# Designing a minibinder for 5-bromo-4-chloroindolyl phosphate hydrolysis protein from Eggerthellaceae

Target sequence: MSNDAIPGEDISRTIDQIEHTVRTILKRAEEYPQVINDLDRLMDYYLPTTVKLLDAYKELDAQPIQGENIQKSKKEIEAALDTLSTAFEKLLDSVFKEMAWDVSTDISVLHTVLAQEGLVEDPFTKMRP

Starting binder: NSKDDEESDVDKKINLLKKVFIEFIEVLMKALKNDDDDDDDKKERKMRALSELKRVIKESLER

Structure prediction before any mutation:
């Protein structure tokens, strides 16, 4: 199936998606500095490539004559940004995986403490499946 | 400033995303400083690379 031109053609939507995803990563990264595990890809590829593509799009869009070659190049940049949006989404998923692990550990510790205080049943007598 | 129409909706979103990237780089730099796993030479090279990227993005911001 061909790529739907609407998602790849709507540069504004793709930029919004990247911005929203990166803001979410940024909020989580402030609490969970494990983001540094992806530092090389972010520093060497994701961030600089996204900026270069945005600047290239801006330059092409500013041209007074919007011929077919410029329109084709703008569509190629939109597709590349869509791919980078997916890369940022995968990075976000990785950050959530680390966050979920921390929460599960904290809940297990809480249950252990509450069981020792007699407030809940001991989780070790009810082994998880 | 009535001519801010030149800065299209897309241009405004591009600038916003660049600002978000600058904030992200600052978070990465903080995390790198606190990382004890890298040796000092690698940390310094990465810190310089992040600072350079931030400078480039700041220069492209608003132009």
């Amino acid at each position: 199936m061909s790529n739907d031109a609407i998602p790849g053609e709507d540069i504004s939507r793709t930029i919004d998606q990247i911005e929203h995803t990166v803001r979410t990563i940024l909020k989580r990264a402030e609490e969970y500095p494990q983001v540094i595990n992806d530092l090389d890809r972010l520093m060497d590829y994701y961030l600089p490539t996204t900026v270069k593509l945005l600047d290239a799009y801006k330059e092409l869009d500013a041209q007074p004559i919007q011929g077919e070659n410029i329109q084709k190049s703008k569509k190629e940049i939109e597709a590349a940004l869509d791919t980078l949006s997916t890369a940022f989404e995968k990075l976000l998923d990785s950050v959530f995986k680390e966050m979920a692990w921390d929460v599960s550990t904290d809940i297990s510790v809480l249950h252990t403490v509450l069981a020792q205080e007699g407030l809940v049943e001991d989780p070790f007598t009810k082994m998880r499946p | 400033n009535s001519k801010d129409d030149e800065e299209s909706d897309v241009d405004k979103k591009i600038n916003l995303l660049k600002k978000v990237f600058i904030e992200f780089i600052e978070v990465l730099m903080k995390a790198l400083k606190n990382d004890d796993d890298d040796d000092d030479d690698k940390k310094e090279r990465k810190m310089r690379a992040l600072s350079e990227l931030k400078r480039v993005i700041k220069e492209s911001l608003e132009r």

All structures and outcomes here are computed predictions, and none has been checked by experiment.

## 1. F21W + I57W

The starting binder is the first reference for comparison. Its Phe21, in helix 1, contacts the target's Ile18, Val22, Leu47, Thr50, Val51 and Phe88, while Ile57, in helix 2, meets target Val51. Hypothetically, would two tryptophans make binding worse or better?

Far worse, by prediction. No reliable complex emerges, perhaps because the larger rings crowd the interface.

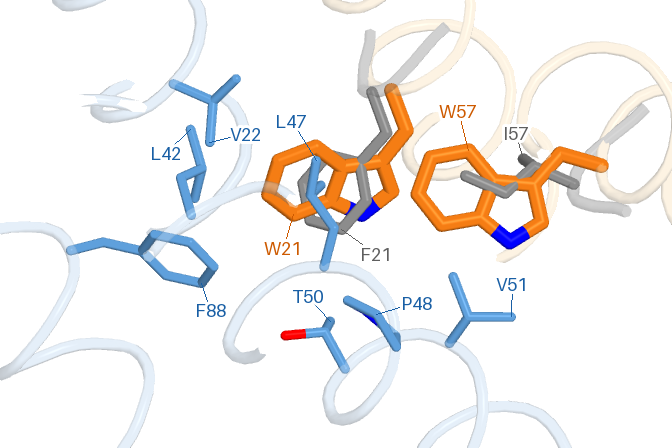
F21W + I57W near target Val22, Leu47 and Val51, with old side chains gray, new ones orange and target residues blue. Only one of the repeated predictions is pictured each time, with dashes for its possible hydrogen bonds; the text counts only contacts that most of the models share.

## 2. F21I + I57T

The same binder residues, which share target Val51, now become smaller. Is this likely to harm binding?

No, it is likely neutral. Ile21 keeps target Leu47 and Val51, while Thr57 only grazes Val51. The binder's Phe24 also reaches target Leu47, which may help compensate. An aromatic ring at 21 appears dispensable.

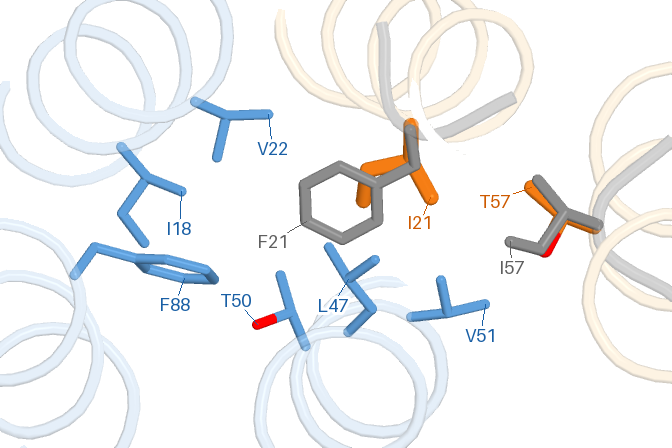
F21I + I57T near target Leu47, Thr50 and Val51.

## 3. S8T + F24L

Binder Ser8, in a loop, has no stable partner; Phe24, in helix 1, rests against target Val22, Ile25, Val35 and Leu42. Would these replacements improve predicted binding?

Probably not; it looks unchanged. Thr8 just brushes target Asp61, and Leu24 trades target Val35 for Leu26. Leucine seems to cover this hydrophobic patch adequately.

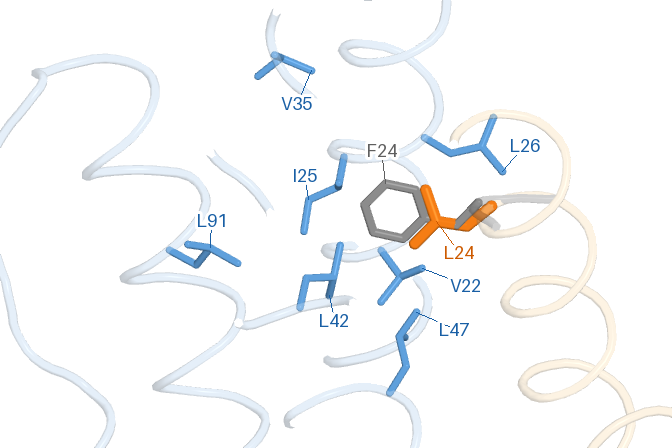
F24L near target Val22, Ile25, Leu26 and Leu42.

## 4. L16K + S60A

Binder Leu16 lies against target Glu19, and Ser60, in helix 2, skims target Val51 and Asp55. Does this pair help or hurt predicted binding?

Neither. Lys16 forms a salt bridge with target Glu19 but also approaches the positive Arg23, so attraction and repulsion may cancel. Ala60 makes little contact.

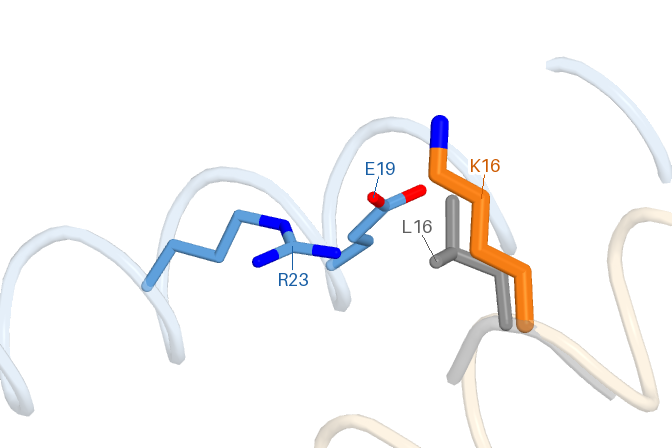
L16K beside target Glu19 and Arg23.

## 5. F21N + S60V

Binder Phe21 occupies the hydrophobic patch around target Val22 and Leu47, whereas Ser60 hardly reaches the target. Would asparagine and valine here make modelled binding worse or better?

Much worse, with no dependable placement of the binder. Burying a polar amide without hydrogen-bond partners is a plausible cause, though Val60 may contribute.

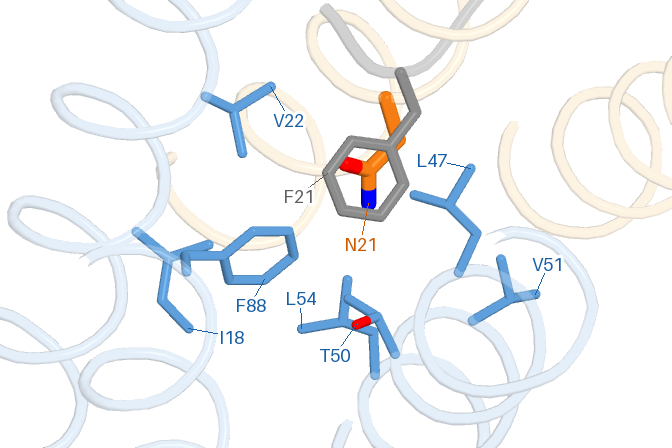
F21N near target Ile18, Val22, Leu47 and Val51.

## 6. F21L + F24A

Binder Phe21 and Phe24 together cover a stretch of target including Val22, Ile25, Leu42 and Leu47. Is shrinking both likely to harm binding?

Yes, likely harmful. Leu21 retains only target Val22, and Ala24 scarcely reaches Val22 and Leu26. Smaller residues were tolerated at each position before, but this combination probably leaves too much space unfilled.

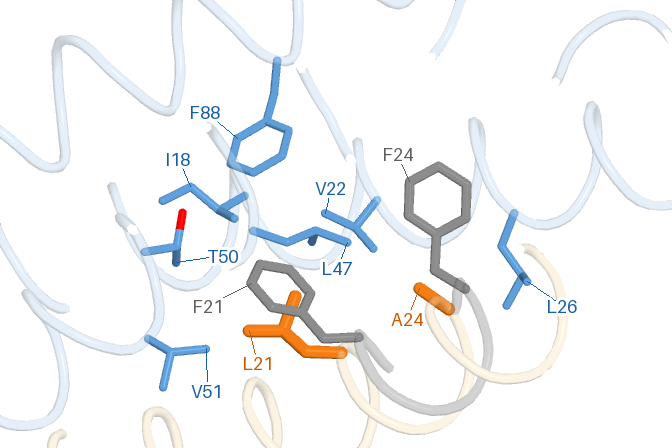
F21L + F24A near target Val22, Leu26 and Leu47.

## 7. F24I + I57F

Binder Phe24 touches target Val22, Ile25, Val35 and Leu42, and Ile57 touches Val51. Would this pair make the binder better in the prediction?

Probably not; it looks worse. Phe57 adds target Leu47 and Pro48, but Ile24 misses Leu42, which leucine kept. The binder's Asp11 and Lys18 also approach like charges, target Asp61 and Lys58. Either replacement could be responsible.

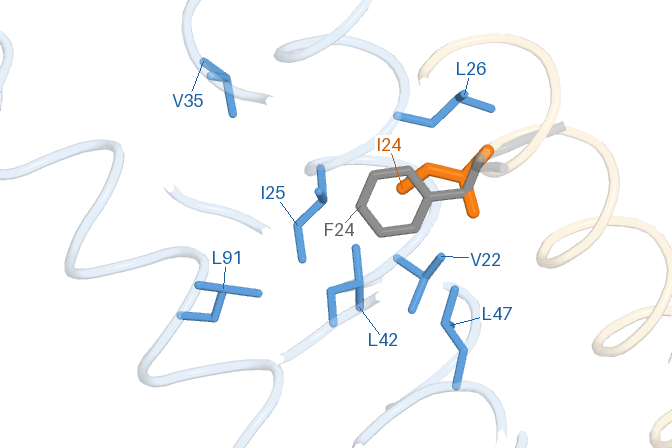
F24I near target Val22, Ile25, Leu26 and Leu42.

## 8. L17E + A31N

In helix 1, binder Leu17 nestles among target Ile15, Ile18, Glu19 and Leu54, and Ala31 meets Ile36. Do these replacements help or hurt predicted binding?

They hurt badly, leaving no trustworthy complex. Glutamate would bring negative charge into a hydrophobic site beside target Glu19, a likely penalty, although Asn31 cannot be cleared.

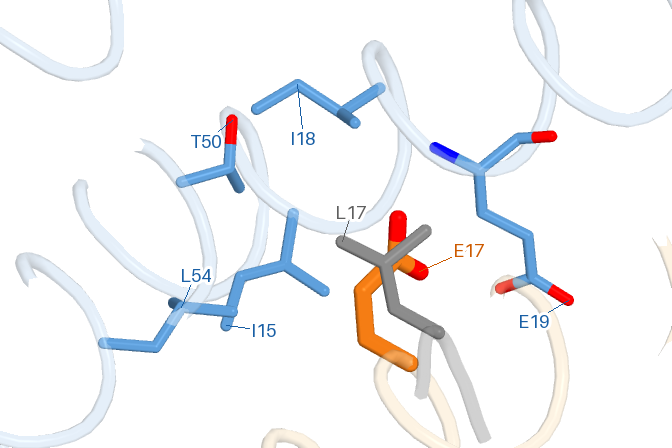
L17E near target Ile15, Ile18, Glu19 and Leu54.

## 9. F21Q + L53I

Binder Phe21 shares target Leu47 with Leu53 of helix 2, which also contacts target Pro48. Hypothetically, would glutamine and isoleucine here make binding worse or better?

The prediction is far worse. Gln21 keeps only target Leu47, and Ile53 shifts to Met43. As with asparagine, a polar group at 21 seems poorly suited, though both positions lose partners.

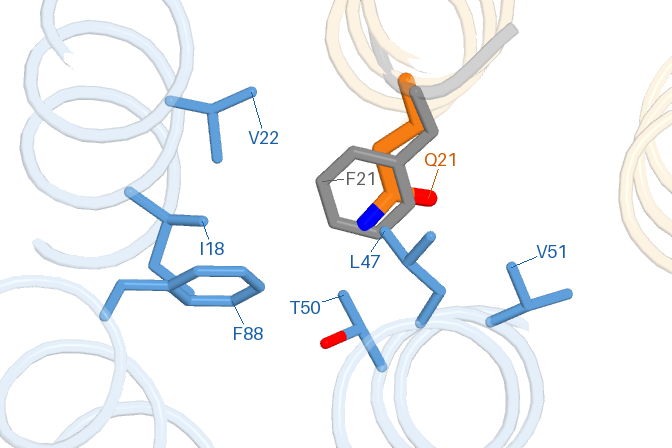
F21Q near target Val22, Leu47 and Val51.

## 10. L16R + R63N

Binder Leu16 touches target Glu19, while the terminal Arg63 only brushes target Lys58. Are these replacements likely to harm binding?

No, they are likely neutral. Arg16 forms salt bridges with target Asp16 and Glu19 but sits near Arg23, and Asn63 remains marginal. Again, mixed charges around position 16 may limit any benefit.

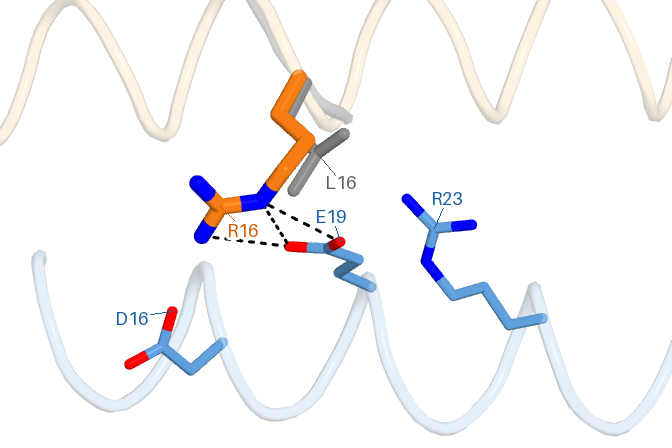
L16R near target Asp16, Glu19 and Arg23.

## 11. K13L + D35Q

Binder Lys13 hydrogen-bonds to target Ser12 and forms a salt bridge with Asp16; the binder's loop residue Asp35 leans on target Ile36. Would replacing them improve predicted binding?

Probably not; it looks much the same. Leu13 lies against target Ser12 and Ile15, and Gln35 makes only glancing contacts. Hydrophobic contact may make up for the lost polar bonds.

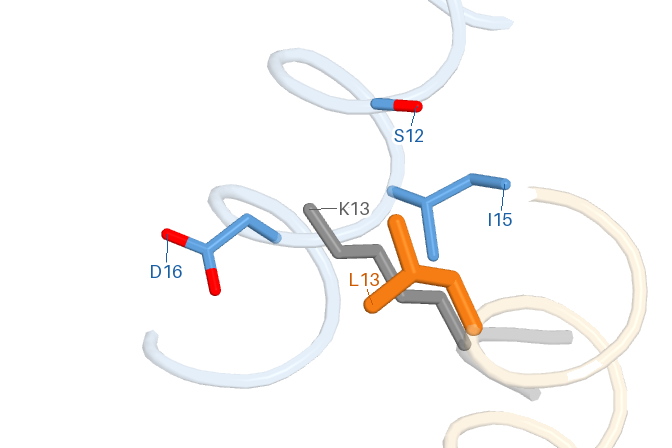
K13L near target Ser12, Ile15 and Asp16.

## 12. L16K + K18L

In helix 1, binder Leu16 rests on target Glu19, and Lys18 forms a salt bridge with target Asp55. Does exchanging their side chains help or hurt predicted binding?

It helps, and this candidate becomes the reference. Leu18 settles against target Val51 and Leu54, while Lys16 pairs with Glu19, still near Arg23. Binder Ser8 gains a hydrogen bond to target Asp61, and binder Ile14 reaches target Tyr57. L16K showed no benefit alongside S60A, so wider hydrophobic coverage by Leu18 is the likelier explanation, though it was never tested alone.

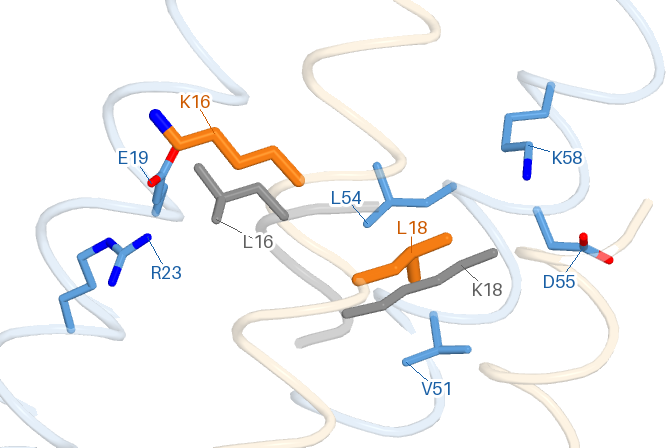
L16K + K18L near target Glu19, Arg23, Val51, Leu54 and Asp55.

## 13. L18A + F21R

In the new reference, binder Leu18 covers target Val51 and Leu54, beside Phe21 in its hydrophobic patch. Would alanine and arginine here make modelled binding worse or better?

Far worse; no convincing arrangement is found. Alanine presumably gives up leucine's coverage, while arginine brings a charge to a surface with little to stabilize it.

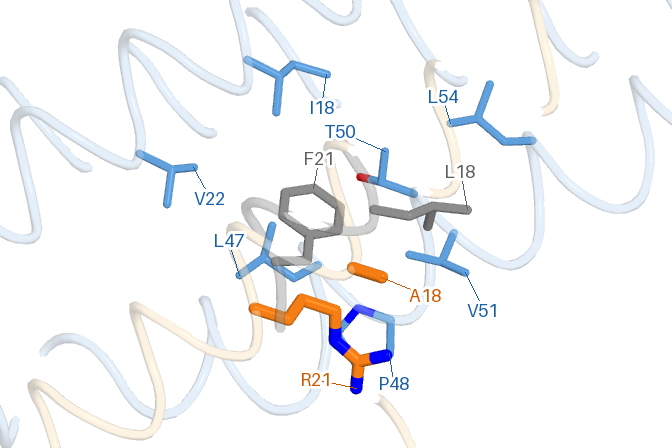
L18A + F21R near target Val22, Leu47, Val51 and Leu54.

## 14. I25K + L28Y

Further along helix 1, binder Ile25 meets target Leu47, and Leu28 meets Ile36 and Met43. Are lysine and tyrosine here likely to harm binding?

Yes, likely very harmful. Tyr28 keeps leucine's partners and adds a hydrogen bond to target Asp40, but Lys25 loses Leu47 and only grazes Met43. Charge at 25, bulk at 28, or both may outweigh the new bond.

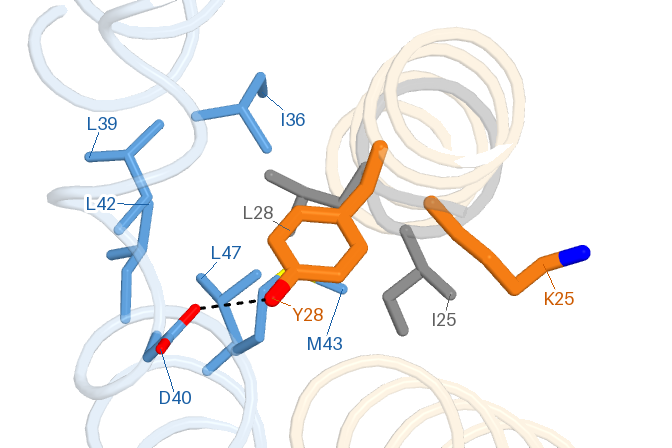
I25K + L28Y near target Ile36, Asp40, Met43 and Leu47.

## 15. D11Q + F24L

Binder Asp11 now sits against target Asp61, a like charge, while Phe24 contacts target Val22, Ile25, Leu26 and Leu42. Would these replacements improve predicted binding?

Probably, yes, and this candidate becomes the reference. Gln11 hydrogen-bonds to target Asp61, Leu24 touches target Leu26 and Leu47, and binder Phe21 gains target Leu54. Turning repulsion into a hydrogen bond is a plausible reason, since F24L brought no gain alongside S8T. Its effect could differ in this background, however.

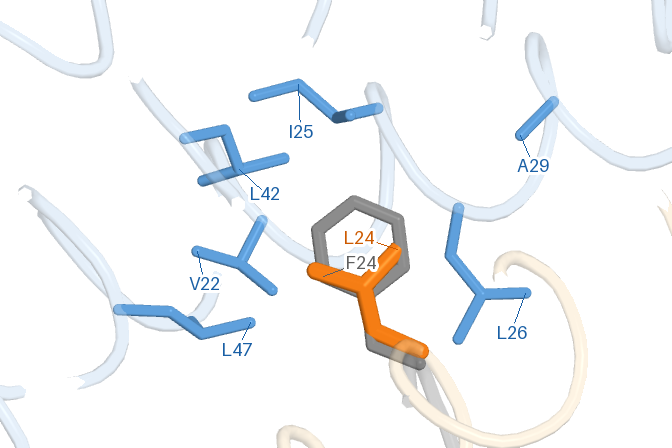
F24L near target Val22, Leu26, Leu42 and Leu47.

## 16. V10I + S60W

Binder Val10 contacts target Ile11 and Tyr57, and Ser60 now hydrogen-bonds to target Asp55 and Lys58. Does enlarging both help or hurt predicted binding?

It hurts. Ile10 keeps its partners and adds target Ser12, whereas Trp60 lies against target Val51 and Asp55 without serine's hydrogen bonds. Losing those bonds may be the cost, though the replacements are not separated.

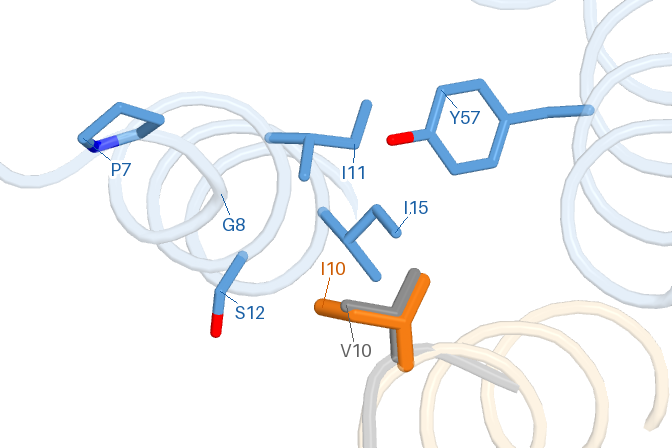
V10I near target Ile11, Ser12 and Tyr57.

## 17. I14Y + K16R

Binder Ile14 fits among target Ile15, Leu54, Tyr57 and Lys58, while Lys16 pairs with Glu19. Hypothetically, would tyrosine and arginine make binding worse or better?

Much worse, as computed. Tyr14 hydrogen-bonds to target Asp55 but otherwise keeps only Leu54, and Arg16 bridges target Asp16 and Glu19. Nearby, binder Ser8 and Asn15 lose hydrogen bonds. Arginine at 16 was tolerated earlier, making the bulky tyrosine the stronger suspect.

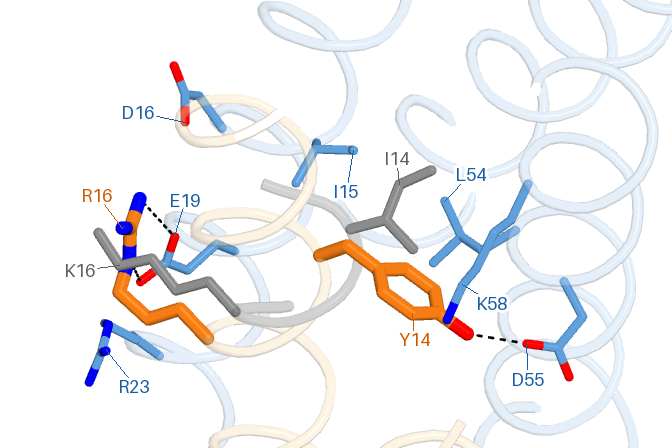
I14Y + K16R near target Ile15, Asp16, Glu19, Leu54 and Asp55.

## 18. L18V + L32E

Binder Leu18 rests against target Val51 and Leu54, while Leu32 only skims target Ile36. Are these replacements likely to harm binding?

Yes, likely harmful. Val18 loses target Val51 and hardly reaches Leu54, while Glu32 remains peripheral. Valine is probably too short for this site, although the new charge at 32 may also matter.

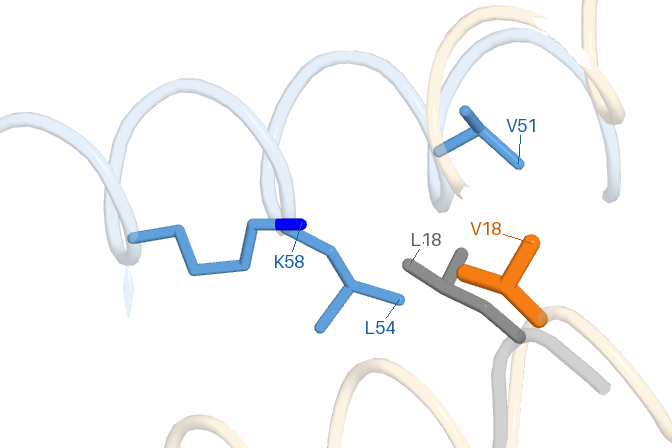
L18V near target Val51, Leu54 and Lys58.

## 19. V10Y + R63Y

Binder Val10 touches target Ile11 and Tyr57, and Arg63 now forms a salt bridge with target Asp55. Would two tyrosines improve predicted binding?

Probably not; it looks worse. Tyr10 keeps only target Ile11, and Tyr63 finds no lasting partner. Binder Ser8 also loses its bond to target Asp61, which binder Glu7 now approaches. These losses and the like-charge encounter plausibly add up.

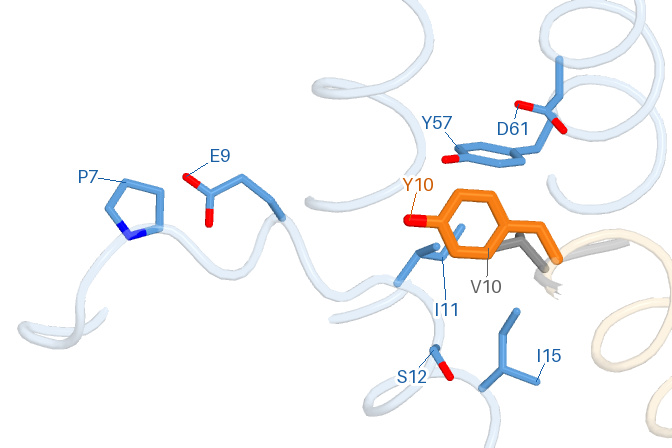
V10Y near target Ile11, Tyr57 and Asp61.

## What the predictions favor

The best design is candidate 15, carrying D11Q + L16K + K18L + F24L. Its modelled interface is confident, and its predicted binding is far better than the starting binder's.

Final binder: NSKDDEESDVQKKINKLLKVFIELIEVLMKALKNDDDDDDDKKERKMRALSELKRVIKESLER

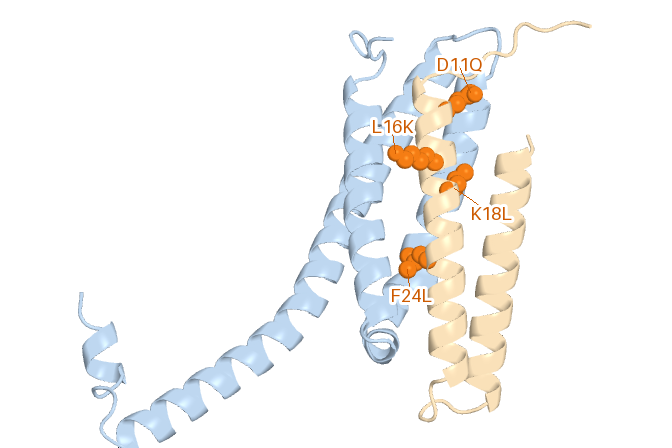
The whole final complex, with the target pale blue, the binder pale orange and side chains that differ from the start as orange spheres.

The predictions favor a continuous hydrophobic face on binder helix 1. Ile14, Leu17 and Leu18 gather around target Leu54; Phe21 covers target Ile18, Val22, Leu47 and Val51; and Leu24 and Leu28 extend the face toward target Leu26, Ile36 and Met43. Binder Leu50, Leu53 and Ile57 add support from helix 2. Fit seems to matter more than bulk: leucine suits 18, phenylalanine or isoleucine serves at 21, and leucine or phenylalanine at 24.

At the rim, the predictions favor a neutral hydrogen-bonding residue at binder position 11, facing target Asp61, and retaining Ser60 and Arg63 near target Asp55. Binder positions 13 and 16 appear to accept either leucine or a positive side chain.

Because replacements came in pairs, the cautions are inferences. The predictions disfavor polar or charged residues at binder positions 17, 21 and 25, shortening 18, shrinking 21 and 24 together, and large aromatics at 10, 14, 28, 57 and 60 or tryptophan at 21. An added hydrogen bond or salt bridge is not expected to make up for disrupting the hydrophobic face.